The surface that this nanobody covers on 2-C-methyl-D-erythritol 2,4-cyclodiphosphate synthase, from a Gammaproteobacteria bacterium, is built mostly of helices and loops. It offers nonpolar side chains and exposed backbone, bordered by polar and charged groups.

Target: MTSDLRIGFGVDYHQIQKGNSMILGGIEIDCGYSIIAHSDGDIILHSVCDALLGAASMGDLGTVFTEDESTKNISSSVLLNQVLNLISKGSYQIVNLDITYVGEVPRISKHREKILSNLSKLMNLNEELLSIKSTTTDKLGAIGNREGIACYCSALIQKK

Starting binder: QVQLVESGGGLVQPGGSLRLSCAASRSISSYVMMGWYRQAPGKERESVASHFKNGKKEYADSVKGRFTISRDNAKNTVYLQMNSLKPEDTAVYYCTTYKFYTNEESWGQGTQVTVSS

Folding the sequences together gives this model.
């Protein structure tokens, strides 16, 4: 049972700028800032994707695209669905996820339930197996100065 | 869209070998996964071997050590070398591809492998 456990770790960073909203965990949050990215910039979903791919020894998001498929046209929710399909093709199932958002904005605690509910639906995974936490850098560095945000994800998966 | 044509199946005695080929109508370098599944009568289709873009190979426990998946990008072909065949390997073997960006899964028509004494 537990002999086939694998851990993955995903990390994503983006610059932010003044704007209207961010998409985080598939949820649009009106926060007066926007993410500077080619895609929707959803660092929560991107870090989840990379954690899962890493746990399965399938590389990261950059590895699974061809160069001409490296695209700005795919939403992060669709991207997560395709990562889940790929994980399933490797005969893995998800055990749990632990997510840490680092940023001065937005206040993730106000949106935690909505984000967890959306992740549960996207991943077909019981909410009790998902955790999202947040912290600031205590005003240190670029993140503390509202110039960037980060997200980290640990994933545990198991071979079926 | 992409067409997959399997070949190399047939009747073989236990302990024998076969080499299956899967020819693709398009370049195979763009697929995140190419693989072989099989389906025995009255059973669900099951994964046999997978070759991922990053070079990782996965095998079902029942074939590990006996089967080898490989690819030839120049010929747009994926192979399954099947050694030490057992009656339990009798099935229709299907080639499959998965393209990550489009979430597209393609399947061949299958080739029959029969292992009988």
């Amino acid at each position: 049972m537990t002999s086939d456990l694998r851990i993955g770790f995903g990390v994503d960073y983006h610059q932010i700028q003044k704007g209207n909203s961010m998409i985080l965990g598939g949820i649009e949050i009106d926060c007066g800032y926007s993410i500077i990215a080619h895609s929707d910039g959803d660092i929560i979903l991107h870090s989840v994707c990379d954690a899962l791919l890493g746990a399965a020894s399938m590389g990261d998001l950059g590895t699974v695209f061809t160069e001409d498929e490296s695209t700005k046209n795919i939403s992060s929710s669709v991207l997560l669905n395709q990562v889940l399909n790929l994980i399933s093709k490797g005969s893995y199932q998800i055990v749990n996820l632990d997510i840490t958002y680092v940023g001065e904005v937005p206040r993730i605690s106000k949106h935690r339930e909505k984000i967890l509910s959306n992740l549960s639906k996207l991943m077909n995974l019981n909410e009790e197996l998902l955790s999202i936490k947040s912290t600031t850098t205590d005003k240190l560095g670029a993140i503390g100065n509202r110039e960037g945000i980060a997200c980290y994800c640990s994933a545990l998966i198991q071979k079926k | 869209q992409v067409q997959l044509v399997e070949s190399g199946g047939g009747l073989v005695q236990p302990g024998g070998s076969l080499r299956l080929s899967c020819a693709a109508s398009r370049s195979i370098s763009s697929y995140v996964m190419m693989g072989w599944y099989r389906q025995a009568p009255g059973k669900e289709r099951e994964s046999v071997a997978s070759h991922f873009k990053n070079g990782k190979k996965e095998y079902a426990d029942s074939v590990k050590g006996r089967f080898t998946i490989s690819r030839d990008n120049a010929k747009n072909t994926v192979y399954l070398q099947m050694n030490s065949l057992k009656p339990e390997d009798t099935a229709v073997y299907y080639c499959t591809t998965y393209k990550f960006y489009t979430n597209e899964e393609s399947w061949g028509q299958g080739t029959q492998v029969t292992v009988s004494s």

Residues are numbered sequentially along each chain, not by an antibody scheme. Every structure and binding outcome here is computed, not measured. Each mutant is made from, and compared with, the best design so far, called the template.

## Mutant 1: Phe52Leu

Would Phe52Leu, in the binder's CDR2 loop, be expected to bind less well than the template?

Result: Yes, much weaker binding is predicted. The Phe52 ring rests against the target's Met58 and Leu86. Leucine is also nonpolar but may be too small to span them, although the mutant cannot be placed reliably enough to tell.

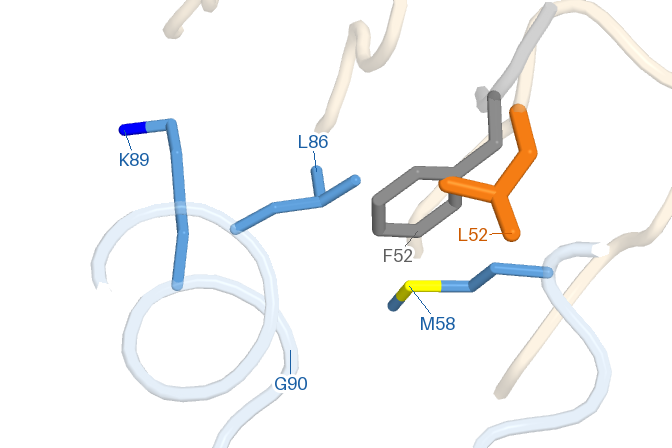
Phe52Leu, with the old side chain gray, the new one orange, and target Met58, Leu86, Lys89 and Gly90 blue. In every panel, a dashed line is a polar contact in that particular model; the text goes by what most predictions agree on, which may be fewer bonds.

## Mutant 2: Asn103Ser

What does Asn103Ser, in CDR3, do to binding?

Result: It weakens predicted binding. Serine keeps the hydrogen bond to target Asn85 but gives up asparagine's packing against target Gln82. Binder Tyr98 also loses its hydrogen bond to that glutamine's backbone, and binder Lys99 its salt bridge to target Glu69, suggesting that the loop shifts.

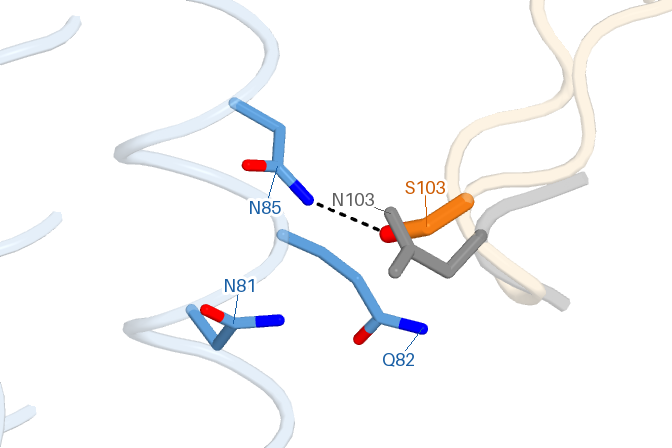
Asn103Ser beside target Asn81, Gln82 and Asn85.

## Mutant 3: Phe52Val

Where does Phe52Val land relative to the template?

Result: Far below it in predicted binding. Valine still touches target Met58 but falls short of target Leu86, which binder Met33 now contacts. With both leucine and valine faring badly, this CDR2 position appears to need the reach or flat face of a ring.

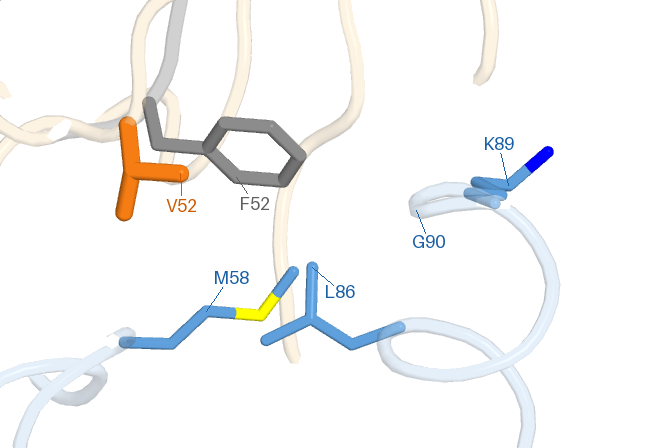
Phe52Val beside target Met58, Leu86, Lys89 and Gly90.

## Mutant 4: Lys56Glu/Tyr98Arg

Is Lys56Glu/Tyr98Arg, changing CDR2 and CDR3 together, expected to increase affinity?

Result: No; a large decrease is expected. Binder Lys56 lies against target Ser57 and near the positive charge of target Arg6, so glutamate looks reasonable. Binder Tyr98, however, leans on target Leu86 and Lys89, where arginine could bring a new repulsion. No dependable pose emerges, and neither substitution can be blamed alone.

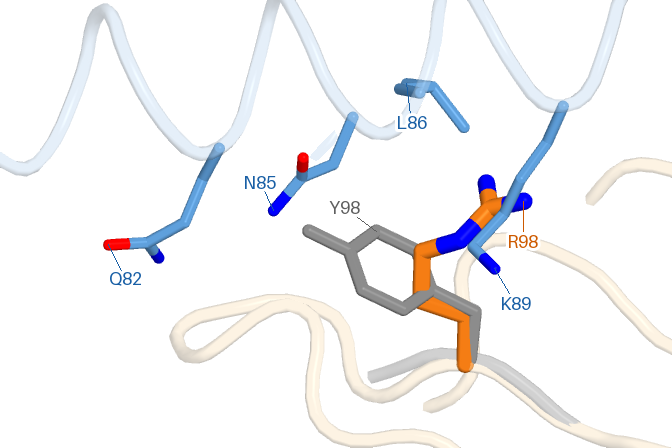
Tyr98Arg, with the mutant laid onto the template's pose, near target Gln82, Asn85, Leu86 and Lys89.

## Mutant 5: Phe100Leu

Does Phe100Leu, in CDR3, gain or lose modelled affinity compared with the template?

Result: It loses predicted affinity. Phe100 nestles among target Val64, Phe65, Leu79, Gln82 and Val83, and its backbone hydrogen-bonds to that glutamine. Leucine gives up the bond and the contacts with target Leu79 and Val83, while binder Val32 parts from target Val64. Its shape seems a poorer match for this largely nonpolar patch.

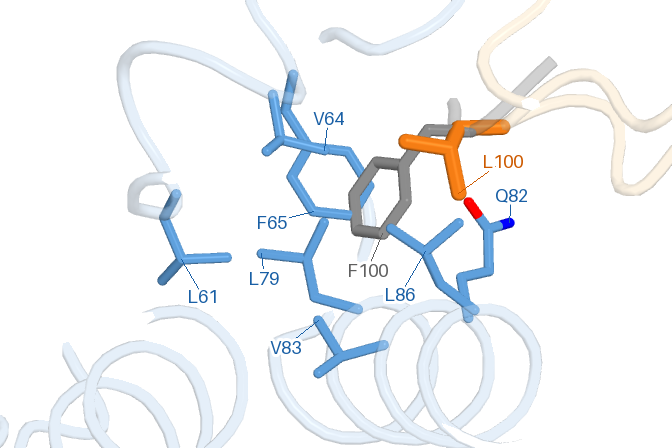
Phe100Leu among target Val64, Phe65, Leu79, Gln82 and Val83.

## Mutant 6: Asn54Gln

Would weaker binding be expected from Asn54Gln, in CDR2?

Result: No, comparable binding is predicted. Asn54 hydrogen-bonds to the backbone of target Ser57 and touches target Met58. The longer glutamine trades both for contact with target Thr63, and new packing by binder Phe52 and Lys56 may offset the loss. The starting design remains the template.

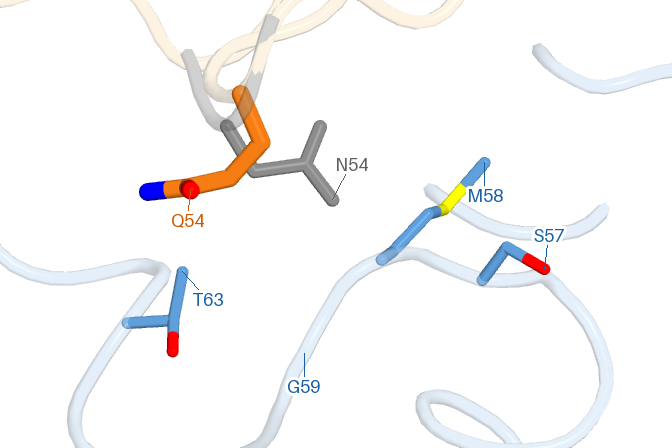
Asn54Gln beside target Ser57, Met58, Gly59 and Thr63.

## Mutant 7: Asn54Ser

What does Asn54Ser do to binding?

Result: It strengthens predicted binding, and this mutant becomes the template. Serine preserves both the hydrogen bond to the target's Ser57 backbone and the contact with its Met58. Binder Lys56 gains packing against target Ala56 and Tyr92, though binder Tyr98 loses its bond to target Gln82. A shorter polar side chain may let CDR2 settle more snugly.

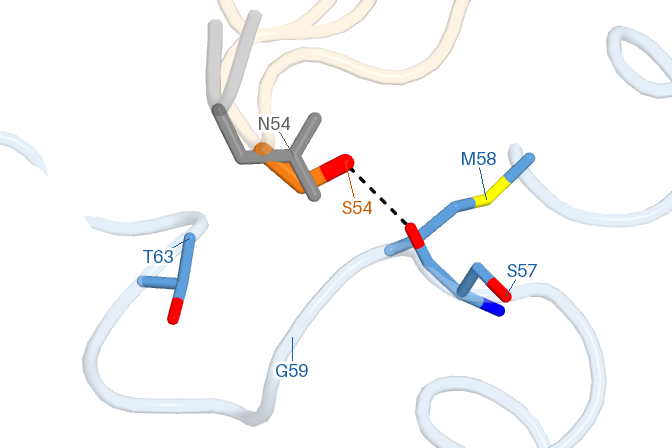
Asn54Ser beside target Ser57, Met58, Gly59 and Thr63.

## Mutant 8: Tyr98Ile

Where does Tyr98Ile land relative to the new template?

Result: Below it in modelled binding. Tyrosine lies across target Leu86 and Lys89, whereas isoleucine reaches only the lysine. Over in CDR2, binder Lys53 and Ser54 lose their hydrogen bonds to the target backbone, so the broad ring may help set the angle of the whole binder.

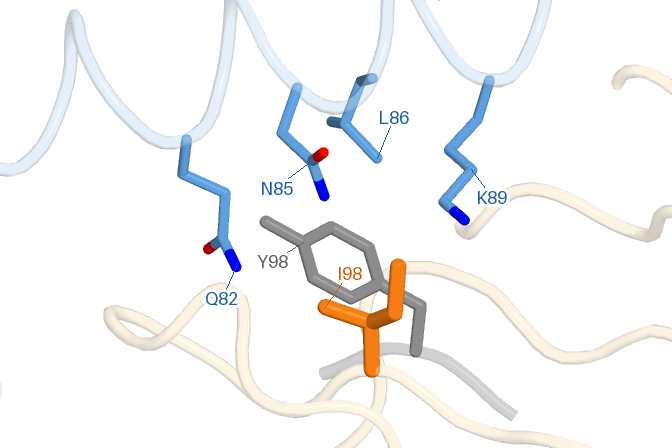
Tyr98Ile against target Gln82, Asn85, Leu86 and Lys89.

## Mutant 9: Glu58Tyr

Is Glu58Tyr, in CDR2, expected to increase affinity?

Result: No; little change is expected, and the template stays. Glutamate makes a salt bridge with target Lys159 and a hydrogen bond to target Tyr92, while tyrosine simply rests on target Ser91. Those polar links may be worth little overall, as is common where water competes for them.

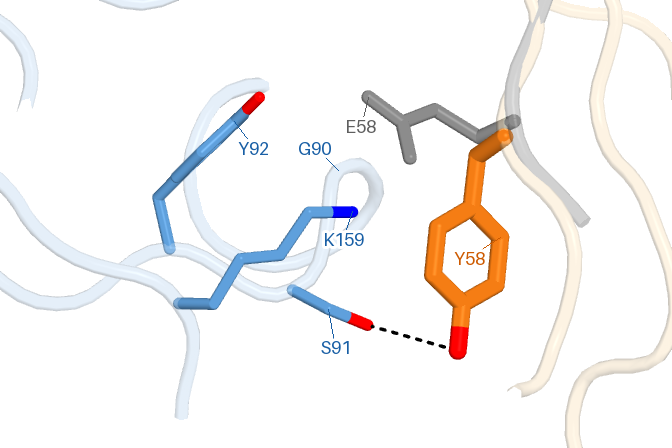
Glu58Tyr near target Gly90, Ser91, Tyr92 and Lys159.

## Mutant 10: Phe100Trp

Does the binder gain or lose computed affinity with Phe100Trp?

Result: It is predicted to lose a great deal. Tryptophan's double ring may be too bulky for the space phenylalanine occupies between target Val64, Phe65, Leu79 and Val83. That remains an inference, because the mutant's placement is uncertain.

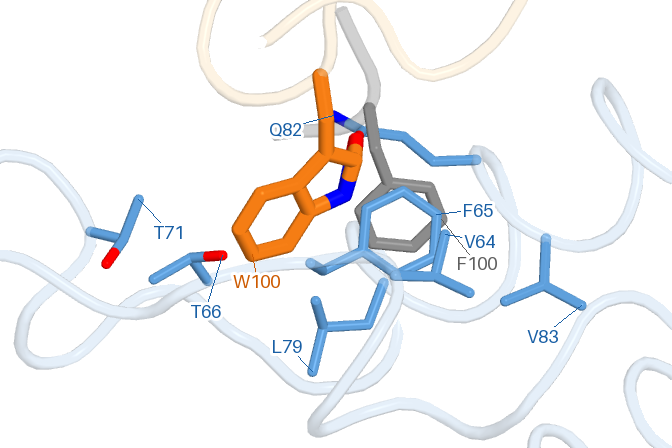
Phe100Trp with target Val64, Phe65, Leu79, Gln82 and Val83.

## Mutant 11: Tyr101Phe/Asn103Asp

Would the CDR3 double mutant Tyr101Phe/Asn103Asp be expected to bind less well than the template?

Result: Yes, weaker binding is predicted. Without its hydroxyl, the ring leaves target Glu69 and Lys72 for Val78, Leu79 and Gln82. Aspartate holds no lasting contact, where asparagine engaged target Gln82 and Asn85. Unlike asparagine, its charged side chain cannot donate a hydrogen bond, which may matter, but the two substitutions cannot be separated here.

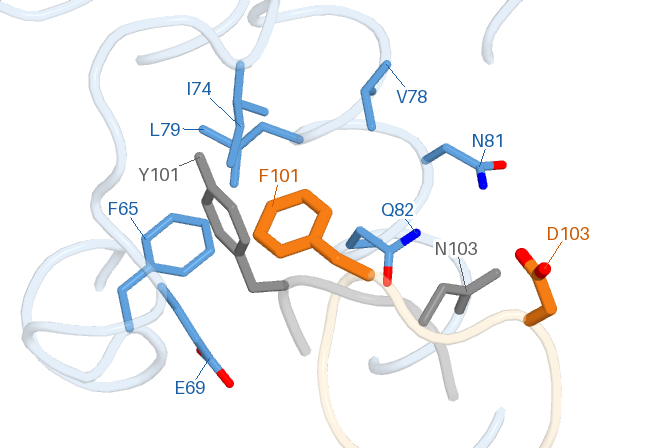
Tyr101Phe/Asn103Asp near target Phe65, Glu69, Ile74, Val78, Leu79 and Gln82.

## Mutant 12: Ser50Arg

What does Ser50Arg, in CDR2, do to binding?

Result: It weakens computed binding. Serine only grazes target Lys89. Arginine reaches that residue's backbone with a hydrogen bond, but brings positive charge close to target Lys159. Repulsion, along with binder Lys56 losing its packing against target Ala56 and Tyr92, plausibly outweighs the new bond.

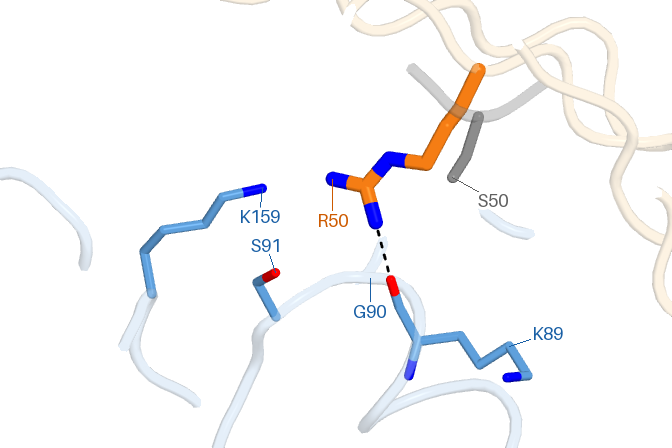
Ser50Arg near target Lys89, Gly90, Ser91 and Lys159.

## Mutant 13: Phe100Asn

Where does Phe100Asn land relative to the template?

Result: Far below it in predicted affinity. There is no trustworthy pose to inspect. A small amide would probably pay for shedding water without replacing the ring's nonpolar contacts with target Val64, Phe65, Leu79 and Val83.

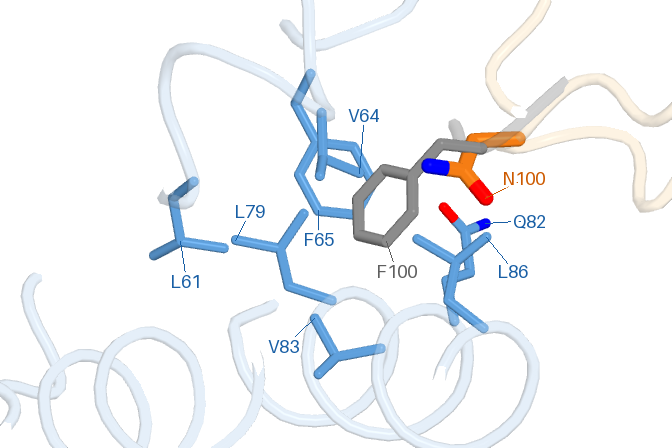
Phe100Asn with target Val64, Phe65, Leu79, Val83 and Leu86.

## Mutant 14: Tyr101Ile

Is Tyr101Ile expected to raise affinity for the target?

Result: No; about the same affinity is expected, and the template is kept. Isoleucine retains contact with target Phe65, and its backbone still bonds to target Gln82, but tyrosine's contacts with target Glu69, Lys72 and Ile74 disappear. The large ring apparently contributes little despite all it touches.

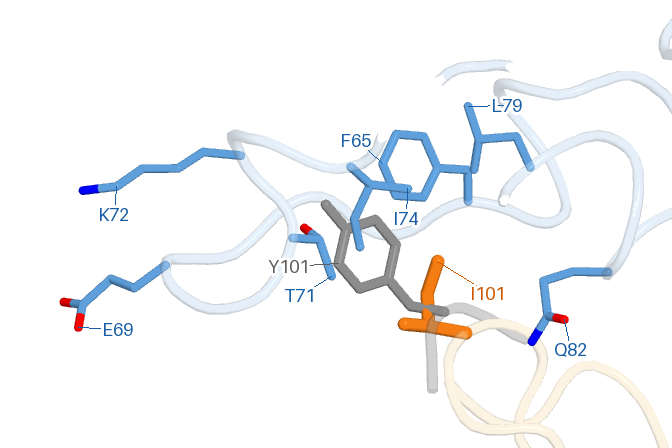
Tyr101Ile near target Phe65, Glu69, Lys72, Ile74 and Gln82.

## Mutant 15: Phe100Leu

With Ser54 now in the binder, is Phe100Leu expected to gain or lose affinity?

Result: It loses predicted affinity, this time heavily. Of phenylalanine's partners on the target, leucine keeps only Val64 and Gln82, and its backbone hydrogen bond is gone. Binder Lys99 also loses its salt bridge to target Glu69. Again, nonpolar character alone seems insufficient.

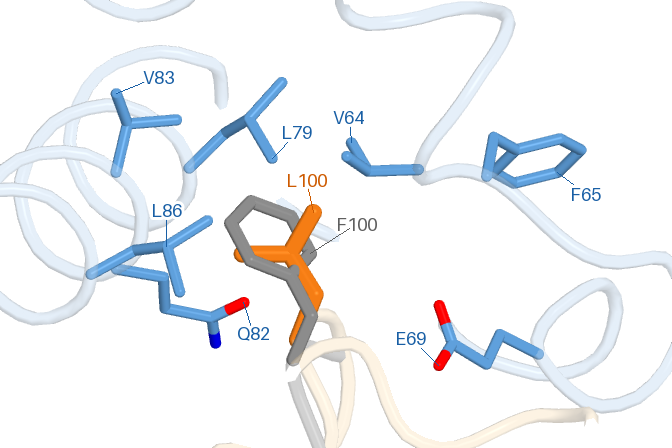
Phe100Leu among target Val64, Phe65, Leu79, Gln82 and Val83.

## Mutant 16: Lys53Thr

Would Lys53Thr, in CDR2, be expected to bind less well than the template?

Result: Yes, far weaker binding is predicted. Lysine extends its amino group to hydrogen-bond with the backbone of target Thr63 and Phe65. Threonine merely brushes target Thr63, and is probably too short to reach those carbonyl oxygens.

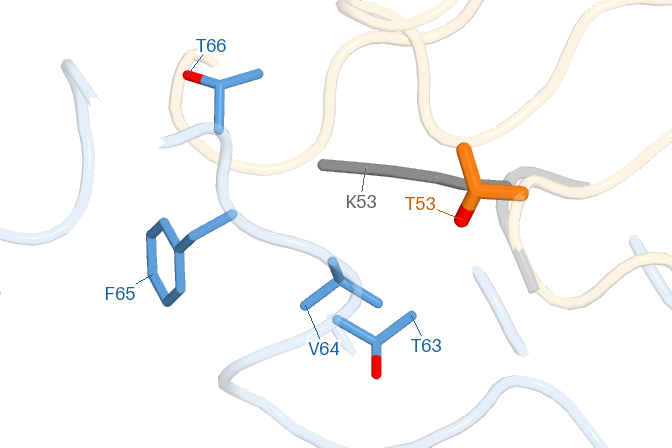
Lys53Thr beside target Thr63, Val64, Phe65 and Thr66.

## Mutant 17: Glu58Gln/Tyr101Gly

What does Glu58Gln/Tyr101Gly do to binding?

Result: It strengthens predicted binding, and both substitutions enter the template. Glutamine exchanges glutamate's links to target Tyr92 and Lys159 for a hydrogen bond to the target's Lys89 backbone and contact with its Gly90. Glycine sheds all of tyrosine's packing yet keeps the backbone bond to target Gln82.

Binder Tyr98 gains hydrogen bonds to target Gln82 and Asn85, and binder Lys99 pairs with target Asp68. Meanwhile, binder Phe52 parts from target Leu86, and binder Lys53 loses its bond to target Phe65. Glycine's flexibility may let CDR3 resettle, but neither substitution is tested alone.

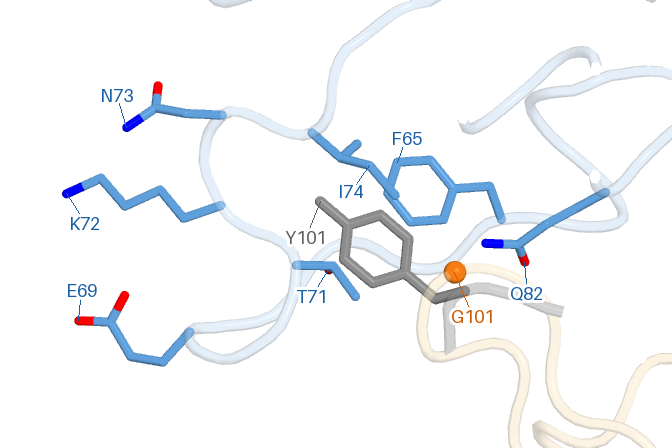
Tyr101Gly near target Phe65, Glu69, Lys72, Ile74 and Gln82.

## Mutant 18: Phe100Ile

Where does Phe100Ile land relative to this template?

Result: Above it in predicted binding, so isoleucine is carried forward. It keeps contact with target Val64, Phe65 and Gln82 while giving up Leu61, Leu79, Val83 and Leu86. Binder Phe52 regains target Leu86, and binder Gln58 shifts its hydrogen bond to the backbone of target Gly90.

These contacts do not readily explain the gain, since leucine touches the same residues in mutant 5 and fares worse. Isoleucine's branching near the backbone may suit the site, or the neighbouring Gly101 may change what fits there.

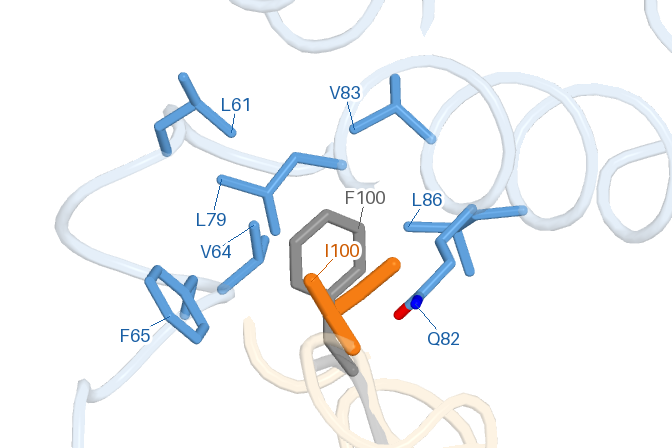
Phe100Ile among target Leu61, Val64, Phe65, Leu79, Gln82, Val83 and Leu86.

## The resulting design

The best design overall is Asn54Ser/Glu58Gln/Phe100Ile/Tyr101Gly, predicted to bind far better than the starting nanobody, with a confidently modelled interface.

Final binder: QVQLVESGGGLVQPGGSLRLSCAASRSISSYVMMGWYRQAPGKERESVASHFKSGKKQYADSVKGRFTISRDNAKNTVYLQMNSLKPEDTAVYYCTTYKIGTNEESWGQGTQVTVSS

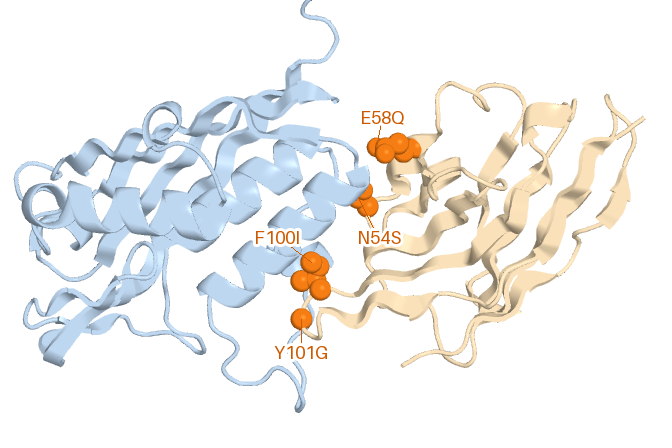
The final complex, with the target pale blue, the binder pale orange and the side chains that differ from the start as orange spheres.

## What does this target want from a binder?

In CDR2, the predictions favor an aromatic ring at 52 over target Met58 and Leu86, a long hydrogen-bond donor such as lysine at 53 for the backbone of target Thr63, and a small polar serine at 54 beside target Ser57. Binder position 58 seems not to need a charge.

In CDR3, they favor tyrosine at 98 along target Asn85, Leu86 and Lys89, and asparagine at 103 beside target Gln82. Position 100 calls for a well-fitted nonpolar side chain against target Val64 and Phe65: phenylalanine leads among those tried alongside binder Tyr101, while isoleucine surpasses it with Gln58 and Gly101 in place. Position 101 appears to work mainly through its backbone.

The predictions argue against smaller aliphatic residues at binder positions 52 and 98, shorter side chains at 53 and 103, arginine at 50 near target Lys159, and leucine, tryptophan or asparagine at 100, at least in the templates where they are tried.